A binder for this site on holo-[acyl-carrier-protein] synthase, from a Syntrophobacteraceae bacterium, faces a mixed chemical problem. The helical surface sets nonpolar side chains beside acidic and basic ones, and covering the former risks stripping water from the latter. The binder here is a nanobody. All structures and outcomes are computed predictions, untested by experiment.

Target sequence: MIRIFQGIDLVNVDKLQRVIARHSAFVEDIYTPRERKYCMAHSSPHRHLAGRFAVKEACLKALGQGISSSGIGRVLTDIEVLSKPHGPPELILHGWAAALGKRKHIVQRTVSISHSGDYAVAMVVLVGMDPFHVSSEGF

Starting nanobody: EVQLVESGGGLVQAGGSLRLSCVASGITVSGAYMAWYRQPPGNERDWVATIGSRSTYYADSVKGRFTVSRDNAKNTLYLQMNSLEPEDTATYYCWDFGRTIWGQGTLVTVSS

Co-folded model of the target and the binder:
Amino acid sequence: MIRIFQGIDLVNVDKLQRVIARHSAFVEDIYTPRERKYCMAHSSPHRHLAGRFAVKEACLKALGQGISSSGIGRVLTDIEVLSKPHGPPELILHGWAAALGKRKHIVQRTVSISHSGDYAVAMVVLVGMDPFHVSSEGF
Amino acid sequence: EVQLVESGGGLVQAGGSLRLSCVASGITVSGAYMAWYRQPPGNERDWVATIGSRSTYYADSVKGRFTVSRDNAKNTLYLQMNSLEPEDTATYYCWDFGRTIWGQGTLVTVSS
């Protein structure tokens, strides 16, 4: 049985920049070393960081972890965006996010990022394939 | 007003060393997410090094030769540049990520 899990998120680039200005460890807490290096190597690091943040938030929504899961024990470095020389970015799950993906039988992960004006937007689609889907409970 | 003032550039022979300074006013350097960039003559700005509250990292072209650091008491960011090569010739800029402001730059010229 195929299941589709999806999420979308919109991030205001200037608002994110102000969060970073007020919270000195934010970038190190949220982004992996590879993500930080990639973003800083570009002419608009804030836009690239905003795109990755939108992916992380969209992925949380796709995993059913929305805003209520933003609390303790969720590490957003476990949702990693890897840029490739050609083609769309790749979504890599680690730690708790990988464990949750395994429980949902995720076999494909896709991500798309776009920037327009003051915003970054990301969409995440996760495809699950349950090999033994037999529902005996209707309640 | 936030200002970043770079200094310590100059002419140096290949294989030599220089230490660049970036004195900040209007912001606290301690724990700030800051970077060094450089602009070679006739080229675009390239990222060099970043320092955060608990990490440092470098462009591949300078890794092992350059070290970014800060002196919180002097509110100053440093770039120690060793084993300089002619390709390191550029105007070097200090950058504060949270405010997206640039300094005026300091010229480094590496002669062969």

Numbering runs sequentially along each chain, without an antibody scheme, and mutations are always in the nanobody. At the start, its Y33, W47, Y57, W95 and F97 surround target M40. Its CDR2 residues S53, R54 and S55 hydrogen-bond to target E28, while CDR3 reaches target Q17 and H46. This design is the first running best.

The Y58L mutant, altered in CDR2, is a far poorer predicted binder. The tyrosine only grazes target K37, yet with leucine the nanobody cannot be placed reliably. So slight a contact does not explain the loss.

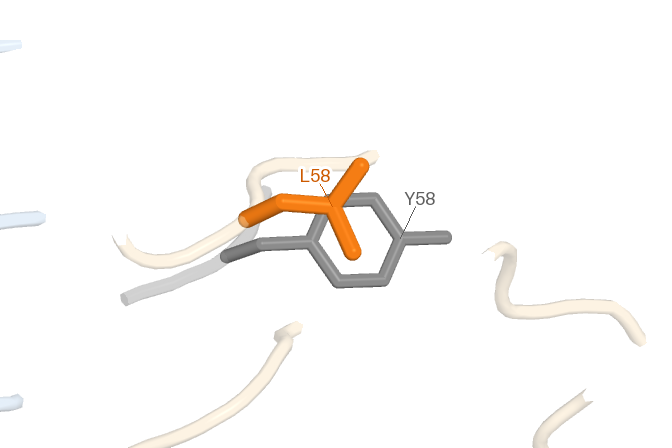
Y58L is shown with the old side chain gray and the new one orange; target residues, blue in close-ups, are too distant to appear here. Each close-up shows one of several predicted models, with close polar atoms joined by dashes; the description keeps to bonds found in a majority of the models.

Pairing R54H in CDR2 with R99N in CDR3 gives a much poorer predicted binder, with no dependable pose. Binder R54 hydrogen-bonds to target E28 and forms a salt bridge with target D29, whereas binder R99 only brushes the surface. A shorter, mostly neutral histidine would probably lose that bridge, though neither mutation is tested alone.

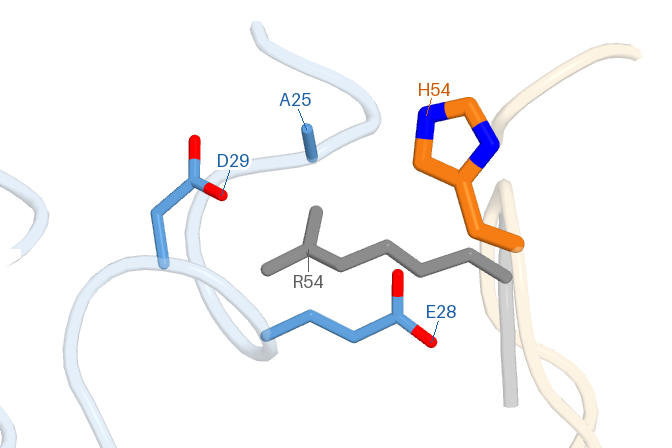
R54H is shown with target A25, E28 and D29.

T100F, in CDR3, makes a poorer predicted binder. Threonine hydrogen-bonds to target Q17 and rests against target H46, while phenylalanine, in a shifted pose, merely skims target F53. Binder Y33 also loses its packing on target M40. The ring may be too bulky for this polar spot.

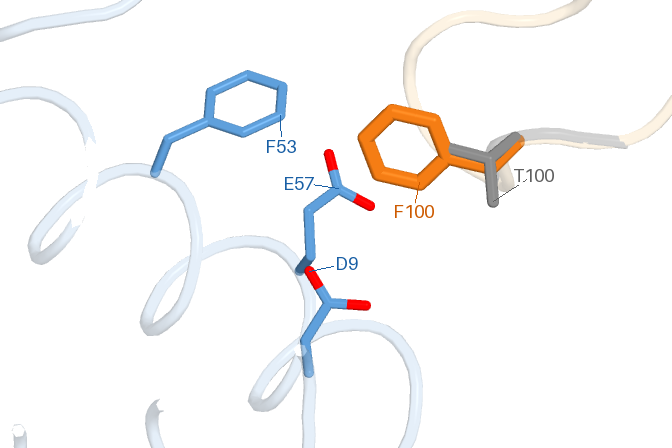
T100F is shown on superposed binders with target D9, F53 and E57.

With V29I in CDR1 and F97L in CDR3, the nanobody is a better predicted binder and becomes the running best. Position 29 makes no lasting target contact in either form. Leucine keeps the ring's packing against target I20, M40, H46 and L49, though not P45, and binder Y33 gains contact with target E28 and R36. A smaller side chain may let the surfaces settle together, but an indirect contribution from V29I is also possible.

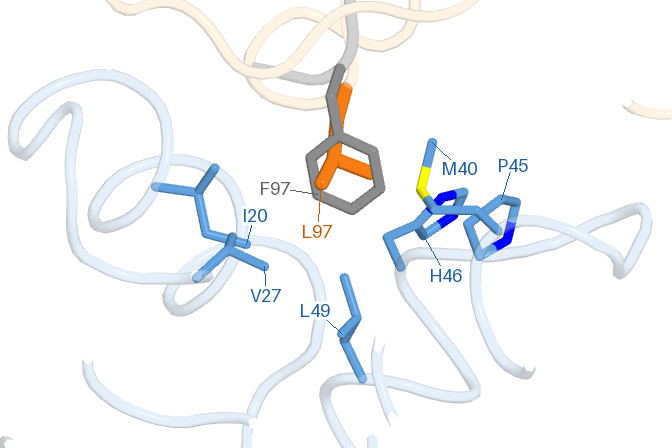
F97L is shown among target I20, V27, M40, P45, H46 and L49.

The CDR2 mutant Y58F is a comparable predicted binder and is not kept. Both rings lightly touch target K37. Given the earlier result with leucine, the hydroxyl seems dispensable, while the aromatic ring may support the nanobody's own structure.

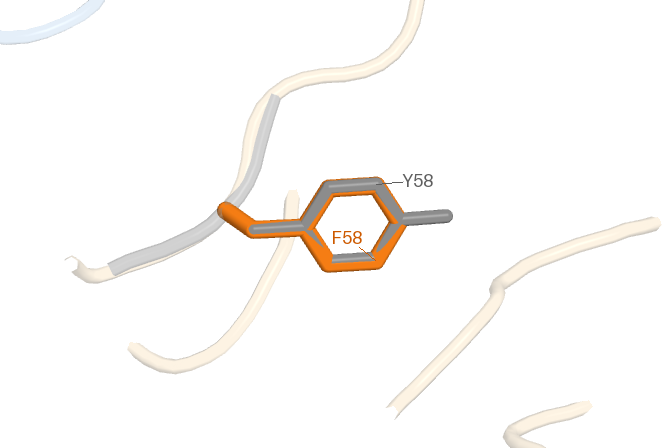
Y58F is shown with no target residue near enough to draw.

Y57S, also in CDR2, yields a far poorer predicted binder. The tyrosine lies against target R36, and the mutant has no trustworthy pose. Serine is probably too small to replace that packing and has no charge to offer instead.

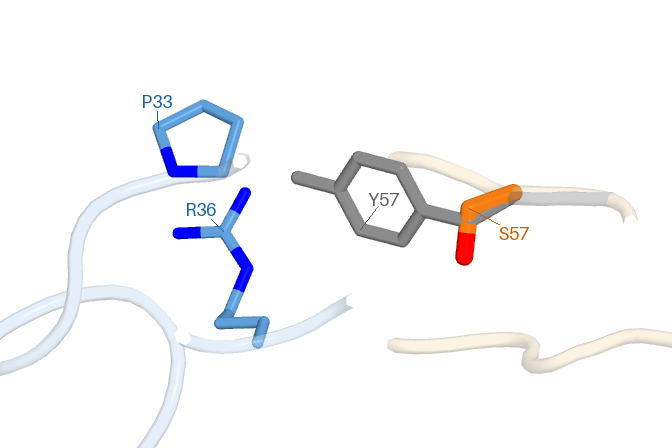
Y57S is overlaid on the earlier pose beside target P33 and R36.

The CDR3 mutation T100N produces a better predicted binder and is carried forward. In the running best, threonine now only grazes target Q17 and H46, whereas asparagine packs against that histidine. A compact polar amide with a little more reach seems to suit this position better than either threonine or phenylalanine.

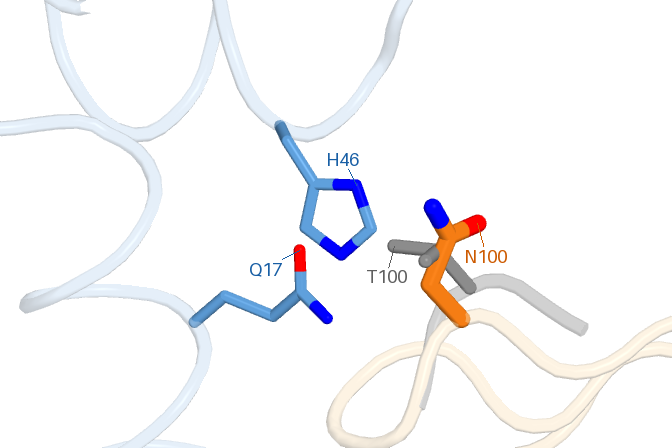
T100N is shown with target Q17 and H46.

Combining L97F and N100I in CDR3 makes a much poorer predicted binder, which cannot be placed with confidence. Both original residues pack on target H46, and the leucine also meets target L49. Restoring the ring while replacing the amide with a branched hydrocarbon may spoil the fit around the histidine, though the two effects cannot be separated.

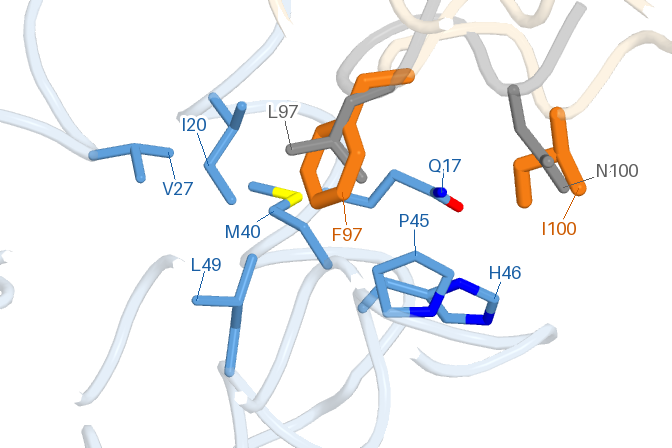
L97F and N100I are shown with target residues including Q17, I20, M40 and H46.

S55A, in CDR2, is a poorer predicted binder. The backbone hydrogen bond to target E28 survives, but the side-chain bond disappears with the hydroxyl. A new bond from binder Y57 to target R36 apparently does not compensate. This small deletion suggests that the target carboxylate benefits from having several donors around it.

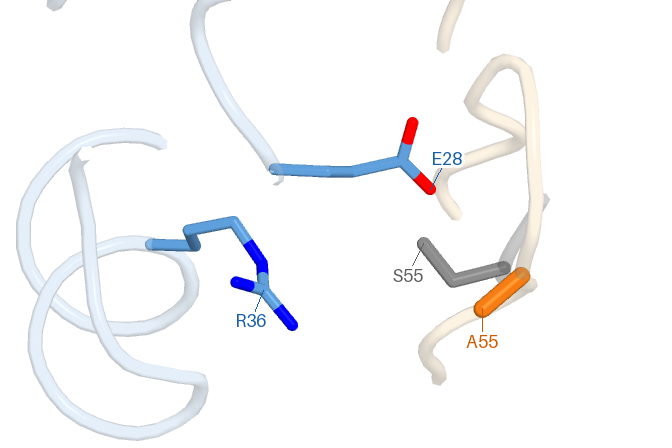
S55A is shown with target E28 and R36.

Y57D in CDR2 with G98T in CDR3 gives a predicted binder of about equal standing, so the running best stays. Aspartate replaces packing on target R36 with a salt bridge and still touches target K37. Threonine keeps the backbone bond to target Q17 and adds contact with target A21. Charge pairing may substitute for the ring as serine could not, although the mutations could also offset each other.

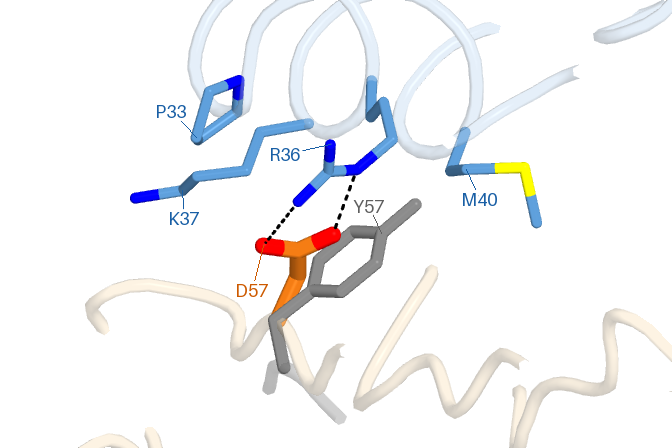
Y57D is shown with target P33, R36, K37 and M40.

The mutant carrying S53T in CDR2 and G98Y in CDR3 is a far poorer predicted binder. The pose shifts, and these positions lose their hydrogen bonds to target E28 and Q17. Threonine instead meets target D29, and tyrosine lies against target I30, R74 and L76. Added bulk at either position may prevent the original fit.

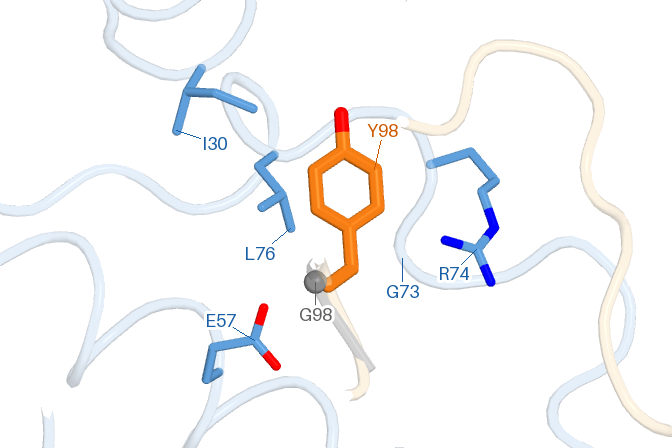
G98Y is shown on superposed binders with target residues including I30, R74 and L76.

Together, G98L and N100A in CDR3 make a much poorer predicted binder. Their contacts with target Q17 and H46 vanish in a different pose, where leucine meets target F26 and F53 and alanine brushes target K15. New nonpolar contacts are evidently no assurance of improvement when the old arrangement is lost.

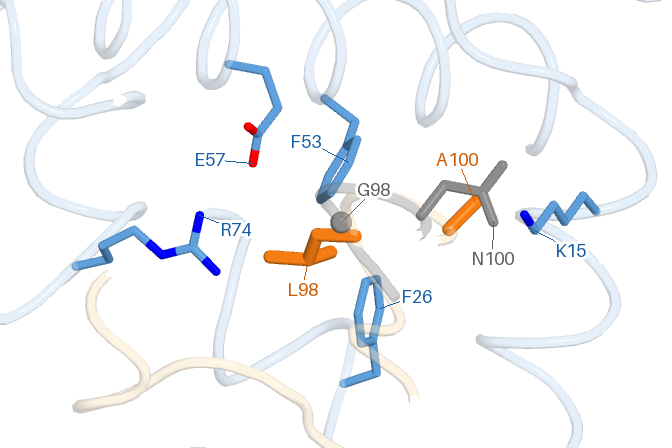
G98L and N100A are shown on superposed binders with target residues including K15, F26 and F53.

S53Y with R54N, both in CDR2, results in a far poorer predicted binder. Tyrosine reaches target S24 and A25 but keeps only a backbone bond to target E28. Asparagine scarcely touches that glutamate, and the salt bridge to target D29 is gone. Binder S55 and G98 lose backbone bonds too, suggesting that the disturbance spreads across the interface.

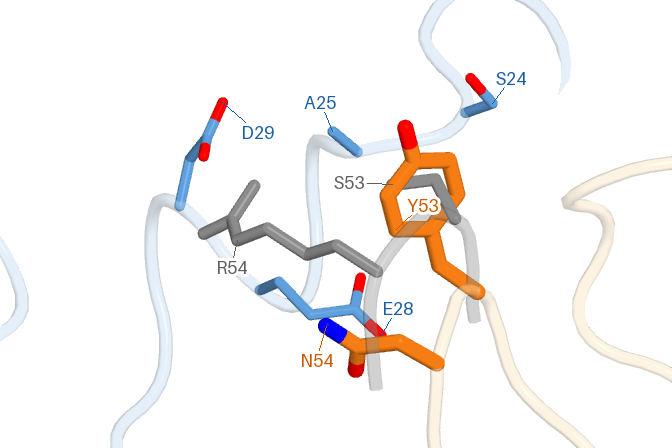
S53Y and R54N are shown with target S24, A25, E28 and D29.

The CDR2 pair T50N and S55N gives a poorer predicted binder. Position 50 remains in marginal contact with target M40, while position 55 loses its side-chain bond to target E28. Binder W47 and Y57 also shed some packing. The resemblance to S55A points to the missing serine hydroxyl, without excluding a cost from T50N.

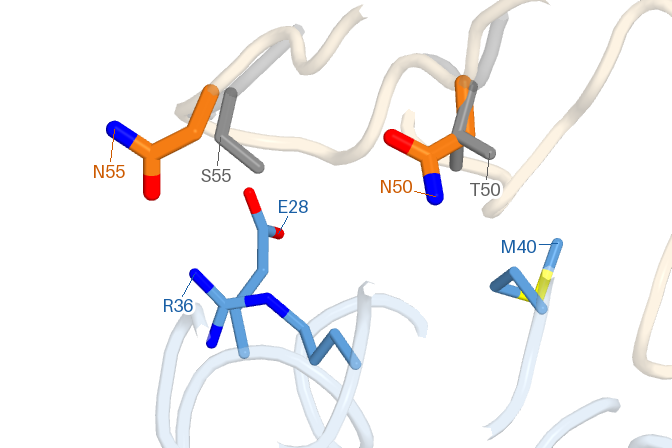
T50N and S55N are shown with target E28, R36 and M40.

With Y33F in CDR1 and G52P in CDR2, the nanobody is a much poorer predicted binder and lacks a reliable pose. The tyrosine contacts target V27, E28, R36 and M40, and the glycine directly precedes the segment holding that glutamate. Proline may distort the loop, or the tyrosine hydroxyl may matter; this mutant cannot distinguish them.

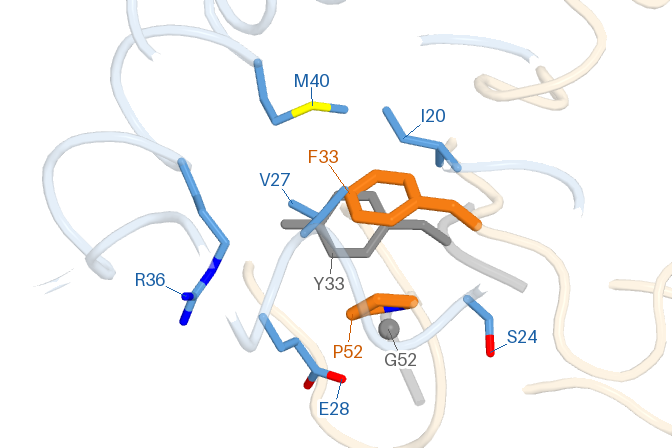
Y33F and G52P are shown with target residues including V27, E28, R36 and M40.

R54T in CDR2 plus N100I in CDR3 makes a far poorer predicted binder. The nanobody sits differently: threonine has no persistent contact where arginine held target E28 and D29, and position 100 leaves target H46 to graze target L10. Losing the salt bridge is a plausible cause, but N100I appears in an earlier poor mutant too.

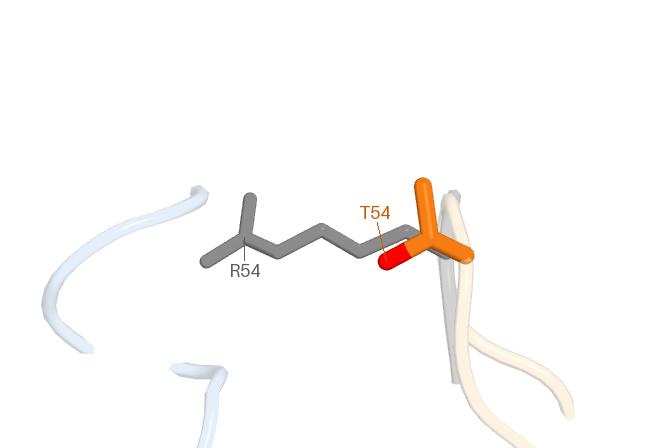
R54T is shown on superposed binders, with no target residue near enough to draw.

Introducing G31P in CDR1 with Y57D in CDR2 gives a better predicted binder, the new running best. Proline packs against target S24, which glycine hardly reached, and may also stiffen its loop. Aspartate again forms a salt bridge with target R36, and binder S55 gains packing on target E28. Since Y57D with G98T changed little, either proline helps here or threonine masked a benefit there, or both.

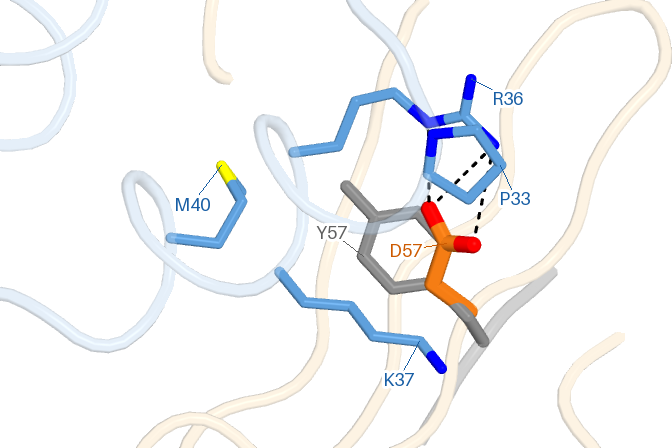
Y57D is shown beside target P33, R36, K37 and M40.

G52Y in CDR2 with G98Q in CDR3 is a poorer predicted binder. Tyrosine packs against target V27, E28 and R36, while glutamine trades the backbone bond to target Q17 for bonds to the backbone of target I20 and A21. Binder Y33 moves its contacts from target E28 and R36 to target I20 and S24, and binder P31 loses its packing. The added side chains appear to displace useful contacts.

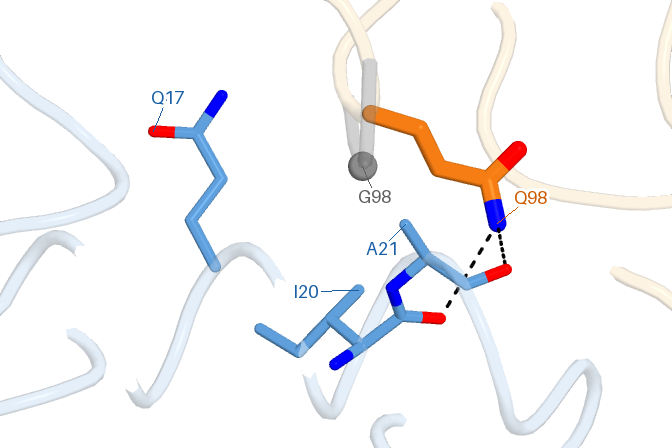
G98Q is shown with target Q17, I20 and A21.

The best design overall carries V29I, G31P, Y57D, F97L and T100N. It is a far better predicted binder than the starting nanobody, and its interface is modelled with confidence.

Final sequence: EVQLVESGGGLVQAGGSLRLSCVASGITISPAYMAWYRQPPGNERDWVATIGSRSTDYADSVKGRFTVSRDNAKNTLYLQMNSLEPEDTATYYCWDLGRNIWGQGTLVTVSS

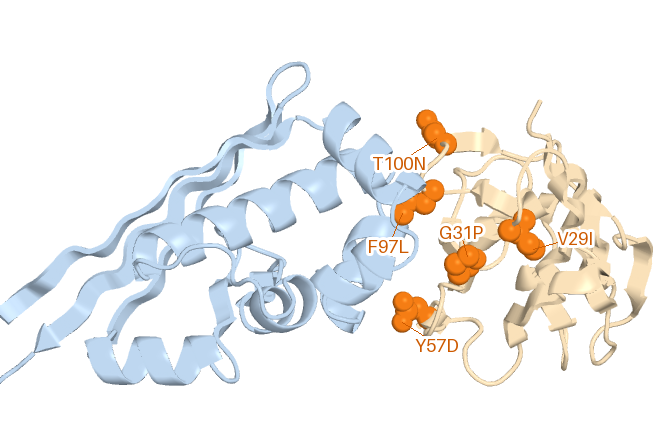
The whole final complex is shown with the target pale blue, the binder pale orange and the side chains that differ from the start as orange spheres.

The predictions favor a binder that surrounds target M40 with aromatic and aliphatic side chains, here Y33, Y37, W47, W95 and L97, and supplies partners for the neighboring charges. Binder S53, R54 and S55 provide small hydroxyls and backbone donors for target E28 and a positive charge for target D29. Binder position 57 can meet target R36 with a tyrosine ring or, as in the best design alongside P31, an aspartate. Near target H46, the favored binder residues are asparagine at 100 and leucine at 97, the latter introduced together with I29.

The predictions also favor keeping an aromatic ring at binder position 58 and glycine at 52 and 98, although threonine at 98 seems tolerated. They argue against serine at 57, large nonpolar groups at 100, removal of the donors around target E28, and bulky additions at 52, 53 or 98, with the caution that those additions were tested only in pairs of mutations.